# A nanobody at a cysteine-rich loop of ferredoxin

An isoleucine in a cysteine-rich loop marks this site on ferredoxin from a Planctomycetota bacterium. All structures and outcomes described here are computed predictions, and none was measured in an assay.

Target sequence: MNAHAGADAVAGWRVIASLAENPPMTISTAWIDEGCIGCGACATVCPQVFVLPMSDAEIAGSARADGLTGTNREQRSALHAHIVAECGDEIEEAAAGCPVDVIRLVA

Starting nanobody: QVQLVESGGGLVQAGGSLRLSCAASGIILSLAFNGWYRQAPGKERELVAGINAYGGRTYYADSVKGRFTISRDNAKNTVYLQMNSLKPEDTAVYYCAAFLAGEGGGTYWGQGTQVTVSS

Numbering is sequential along each chain and follows no antibody scheme.

The isoleucine is target Ile37. In the starting binder, Phe33 of CDR1 rests against it and target Cys39. From CDR2, Asn52 and Arg57 hydrogen-bond to its backbone, Arg57 also forms a salt bridge with target Asp56, and Tyr59 lies across target Ile37 and Val100. From CDR3, Phe99 meets target Cys39 and Ala41, while Thr107 meets target Thr44. The binder's framework residue Leu47 sits against target Pro99. All edits are to the binder.

## CDR1 and CDR2 around target Ile37

Candidate 1. What comes of F33W in CDR1 with E103M in CDR3?

Prediction: This candidate is superior to the start by the score, and both edits are carried forward. Trp33 touches target Ile37 and Cys39 just as Phe33 does, though its larger ring may cover them more fully. Neither glutamate nor methionine at position 103 keeps a lasting contact with the target. The edits arrive together, so neither can take sole credit.

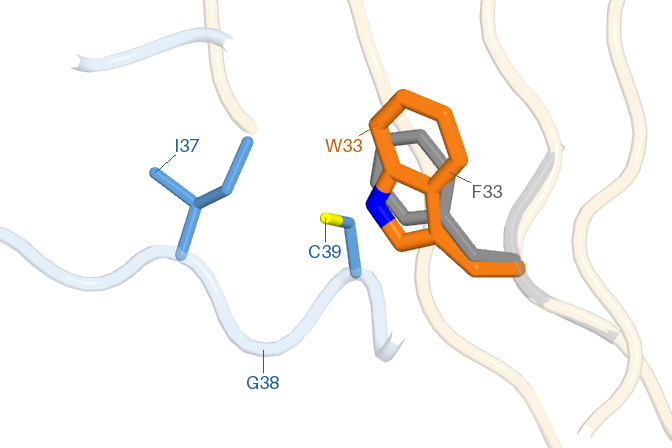
F33W beside target Ile37, Gly38 and Cys39, with the old binder laid onto the new pose, the old side chain gray, the new one orange and the target blue. Here and below, any dashes link polar atoms that lie close in one sampled model; a bond that most other predictions lack is treated as absent in the text.

Candidate 2. How does R57S in CDR2 fare alongside F99Y and G106F in CDR3?

Prediction: By the score it is far inferior to the best design so far, and no reliable binding arrangement emerges. Serine lacks the reach and charge that Arg57 brings to target Ile37 and Asp56. Tyr99 adds a hydroxyl to a ring that faces target Cys39 and Ala41, and Phe106 adds bulk where glycine only grazes target Thr44. Any of these could contribute.

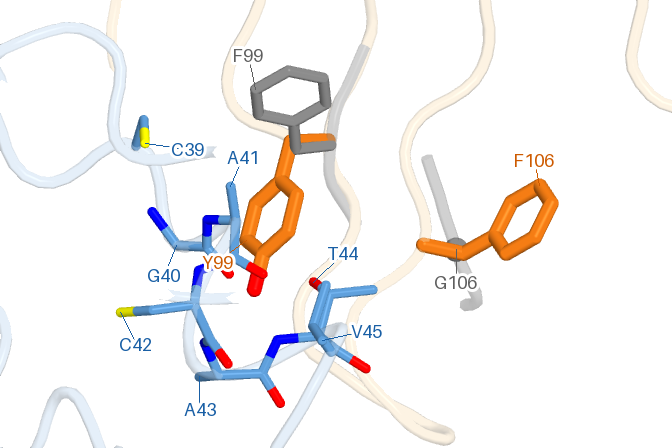
F99Y and G106F, overlaid on the earlier pose near target Cys39, Ala41 and Thr44.

Candidate 3. What if I28T and W33F in CDR1 accompany R57T?

Prediction: The result is far inferior by the score, with the binder's position left uncertain. Binder Ile28 has no regular target contact to lose. The likelier costs are the smaller ring against target Ile37 and Cys39, and a threonine that cannot reproduce arginine's salt bridge.

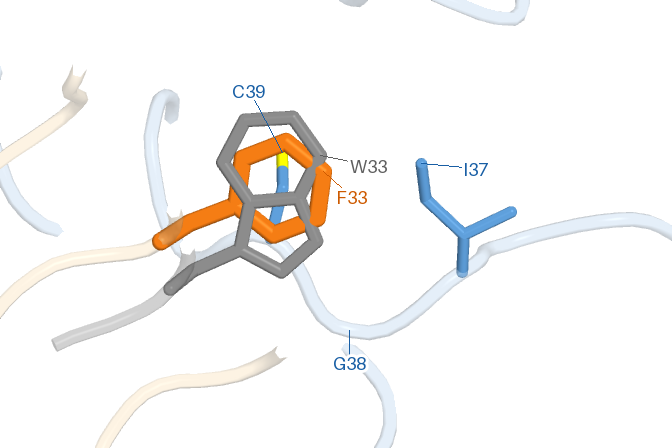
W33F next to target Ile37, Gly38 and Cys39.

Candidate 4. What is the effect of R57E, Y59F and F99L?

Prediction: They make the design far inferior by the score, and its new contacts cannot be trusted. Glutamate would put a negative charge near target Asp56, which may repel it. The binder also gives up the hydroxyl of Tyr59 and the aromatic ring that covers target Cys39 and Ala41.

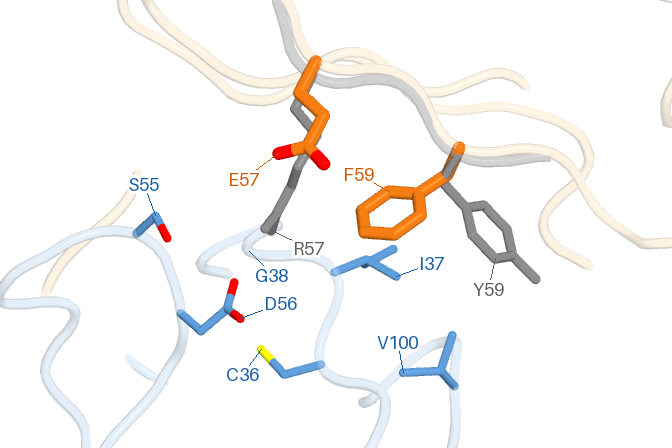
Y59F and R57E, placed on the earlier pose beside target Ile37, Asp56 and Val100.

Candidate 5. Where does R57G, paired with L100F in CDR3, leave the design?

Prediction: It ends up far inferior by the score, without a dependable fit. Glycine removes the side chain that links target Ile37 and Asp56, and it may loosen CDR2. Binder Leu100 only brushes target Thr44, so the lost arginine is the more plausible cause.

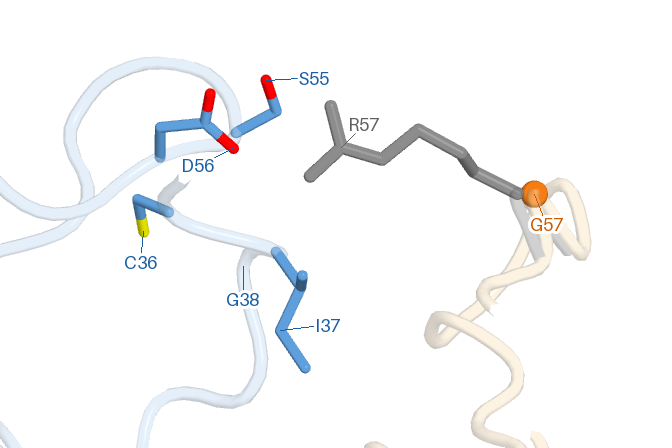
R57G on the earlier pose, with target Ile37, Ser55 and Asp56.

## CDR3 beside target Thr44

Candidate 6. What do A101P and G106D do within CDR3?

Prediction: The pair is inferior by the score. Ala101 skims target Thr44, whereas Pro101 settles against target Gly40. Asp106 stays as marginal to Thr44 as the glycine it replaces. The binder shifts, and its Trp33 gains contact with target Gly38. These added contacts do not explain the decline, though proline's rigidity or the new charge might.

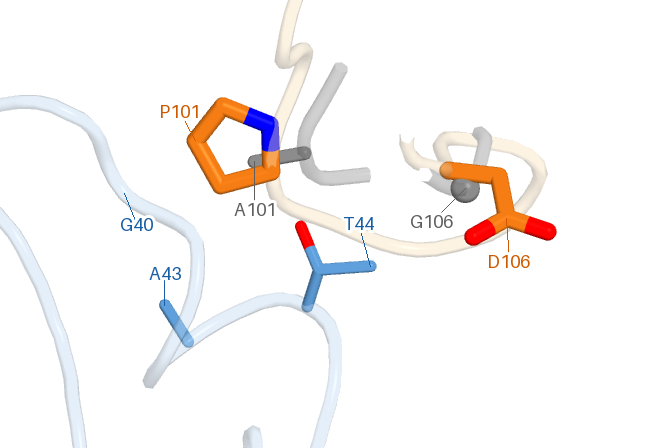
A101P and G106D near target Gly40, Ala43 and Thr44.

Candidate 7. How does G106S perform with W33F?

Prediction: By the score, this design is far inferior. Ser106, like glycine, hardly reaches target Thr44, and Phe33 keeps tryptophan's contacts with target Ile37 and Cys39. However, the unedited binder Asn52 loses its hydrogen bond to the Ile37 backbone. The larger ring may help support that bond here, although the starting design makes it with Phe33, so ring size cannot be the whole explanation.

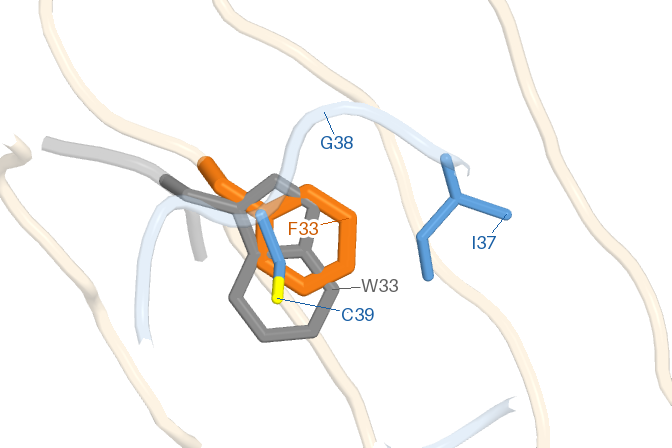
W33F against target Ile37, Gly38 and Cys39.

## The three CDRs along the cysteine-rich loop

Candidate 8. What follows from three aliphatic replacements, R57L, Y59V and F99V?

Prediction: The candidate is far inferior by the score and has no convincing placement. Leucine cannot make arginine's polar contacts, and the valines are much smaller than the rings they replace. Hydrophobic character alone seems insufficient around target Ile37 and Cys39.

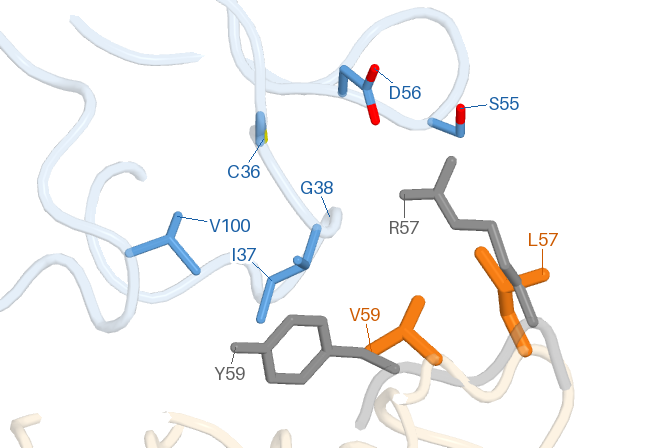
R57L and Y59V beside target Ile37, Asp56 and Val100.

Candidate 9. What happens when W33F joins M103Y and G106R?

Prediction: This combination is far inferior by the score, and how it would sit is unclear. The ring over target Ile37 and Cys39 shrinks, while large side chains replace Met103 and Gly106, which contribute little direct contact. Losing glycine could also restrict the shapes open to CDR3.

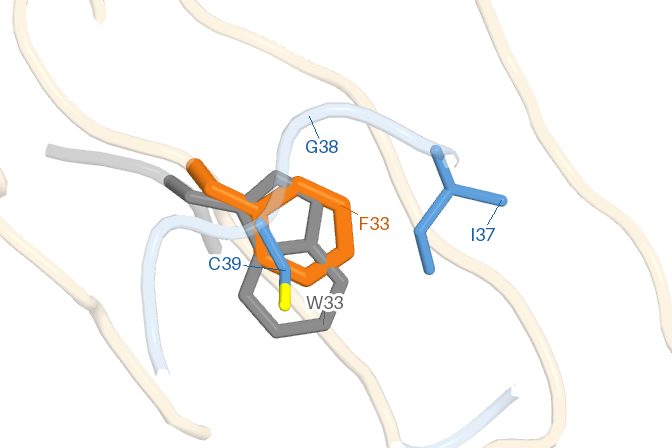
W33F at the target loop residues Ile37, Gly38 and Cys39.

Candidate 10. How do R57Y and L100M compare with the best design so far?

Prediction: They prove far inferior by the score, yielding no trustworthy complex. Tyrosine can donate a hydrogen bond, but it has no positive charge for target Asp56. Since methionine is a mild replacement for a leucine at the fringe of target Thr44, suspicion falls mainly on position 57.

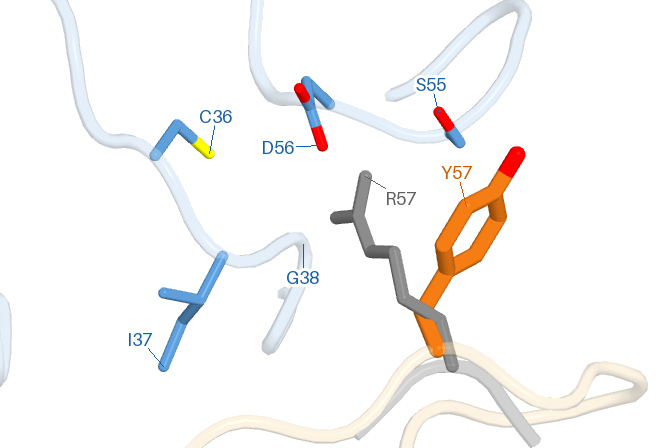
R57Y superimposed on the earlier pose near target Ile37, Ser55 and Asp56.

Candidate 11. What results from Y59T together with F99L?

Prediction: The design is far inferior by the score, and its orientation is unresolved even with Arg57 present. One lost ring covers target Ile37 and Val100, and the other covers target Cys39 and Ala41. This suggests that at least one of these patches needs a broad side chain.

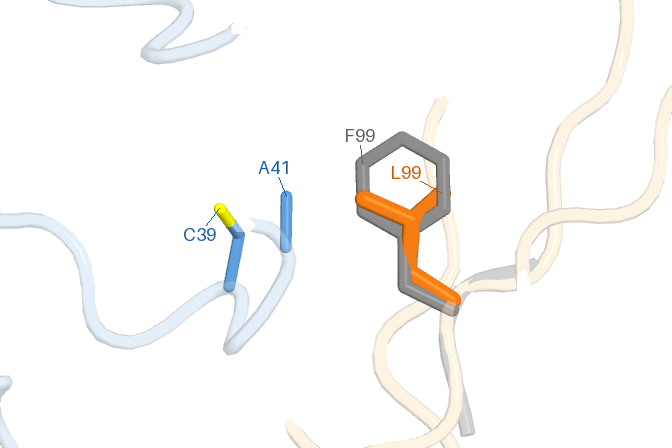
F99L, set on the earlier pose beside target Cys39 and Ala41.

Candidate 12. What if R57L and Y59R move the arginine along CDR2?

Prediction: By the score the rearrangement is far inferior, and no credible fit is found. Net charge is preserved, but the side chains that pair with target Asp56 and cover target Val100 are both replaced. Positive charge somewhere in CDR2 is apparently not enough.

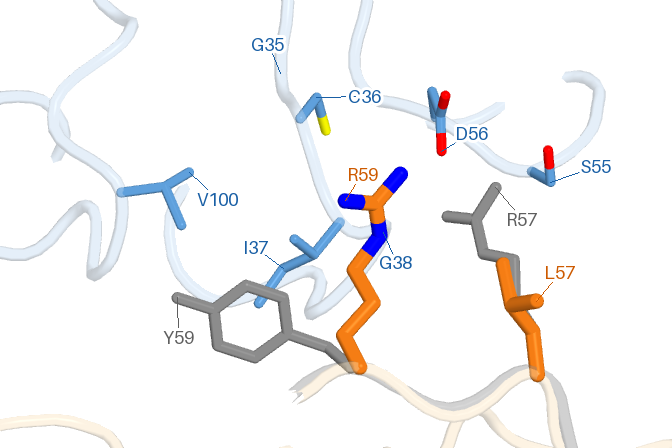
Y59R and R57L laid onto the earlier pose, with target Ile37, Asp56 and Val100.

Candidate 13. How does the binder respond to Y59D and L100S?

Prediction: It becomes far inferior by the score and cannot be placed with confidence. Aspartate is probably a poor substitute for a ring against nonpolar target Ile37 and Val100, because burying an unpaired charge is costly. Ser100 also removes hydrophobic bulk near target Thr44.

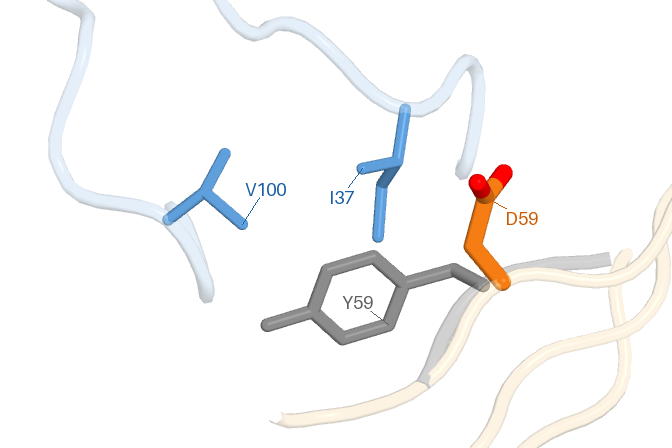
Y59D overlaid on the earlier pose at target Ile37 and Val100.

Candidate 14. What do W33A and F99L produce?

Prediction: They give a design far inferior by the score, with no well-defined interface. Binder Trp33 and Phe99 both lean on target Cys39, and they extend to Ile37 and Ala41 respectively. Alanine and leucine probably leave much of that stretch uncovered.

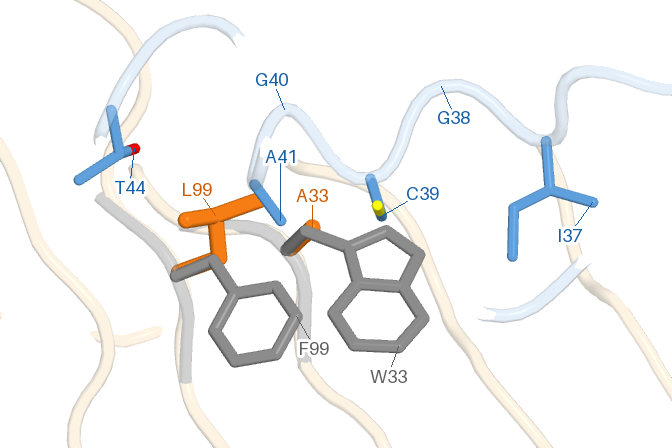
F99L and W33A on the earlier pose around target Ile37, Cys39 and Ala41.

## CDR3 and the neighbouring target helix

Candidate 15. What is the outcome of L100P and G104Y with W33F?

Prediction: Judged by the score, it is far inferior, and its binding geometry is doubtful. Binder Leu100 scarcely meets target Thr44 and Gly104 has no sustained contact, so their replacements may act through loop shape. The smaller ring at target Ile37 and Cys39 could also be responsible.

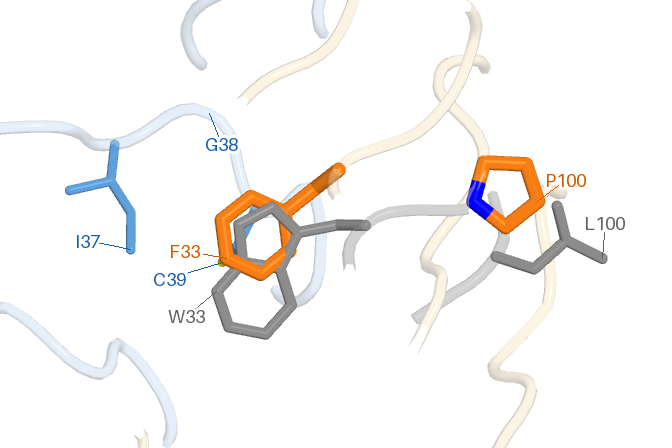
W33F and L100P, shown with target Ile37, Gly38 and Cys39.

Candidate 16. What happens with L100Y, A101V and T107S?

Prediction: This set is superior by the score, and all three edits are kept. Tyr100, like leucine, only grazes target Thr44. Val101 trades alanine's faint touch on Thr44 for packing against target Gly40 and Ala43, whose small size plausibly leaves room for a branched side chain. Ser107 hydrogen-bonds to Thr44, where threonine simply rests against it. Both new interactions may help, but no candidate separates them.

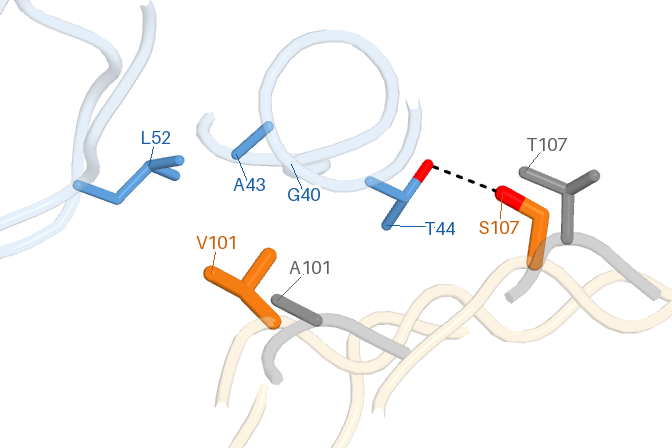
A101V and T107S near target Gly40, Ala43, Thr44 and Leu52.

## The whole interface

Candidate 16 is the best design overall, carrying F33W, L100Y, A101V, E103M and T107S. It is far superior to the start by the score, and its interface is predicted with moderate confidence.

Final nanobody: QVQLVESGGGLVQAGGSLRLSCAASGIILSLAWNGWYRQAPGKERELVAGINAYGGRTYYADSVKGRFTISRDNAKNTVYLQMNSLKPEDTAVYYCAAFYVGMGGGSYWGQGTQVTVSS

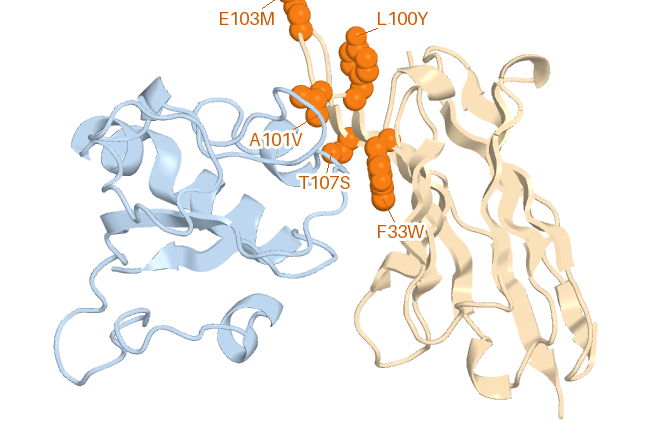
The whole final complex, with the target pale blue, the binder pale orange and the side chains that differ from the start as orange spheres.

The predictions favor a binder that surrounds the target's cysteine-rich loop with aromatic rings: Trp33 on target Ile37 and Cys39, Tyr59 on target Ile37 and Val100, and Phe99 on target Cys39 and Ala41. They also favor hydrogen bonds from binder Asn52 and Arg57 to the Ile37 backbone, with the long, positive arginine also reaching target Asp56. Toward the helix, the preferred combination includes a compact nonpolar Val101 against target Gly40 and Ala43, and a small hydroxyl-bearing Ser107 at target Thr44. Binder Leu47 stays against target Pro99, although neither it nor Asn52 is ever varied.

The predictions disfavor every candidate that replaces Arg57, Tyr59 or Phe99, shrinks Trp33, substitutes Gly106 or puts proline into CDR3. Each of those edits comes with others, so the advice to avoid them rests on recurring patterns, and their individual costs remain unknown.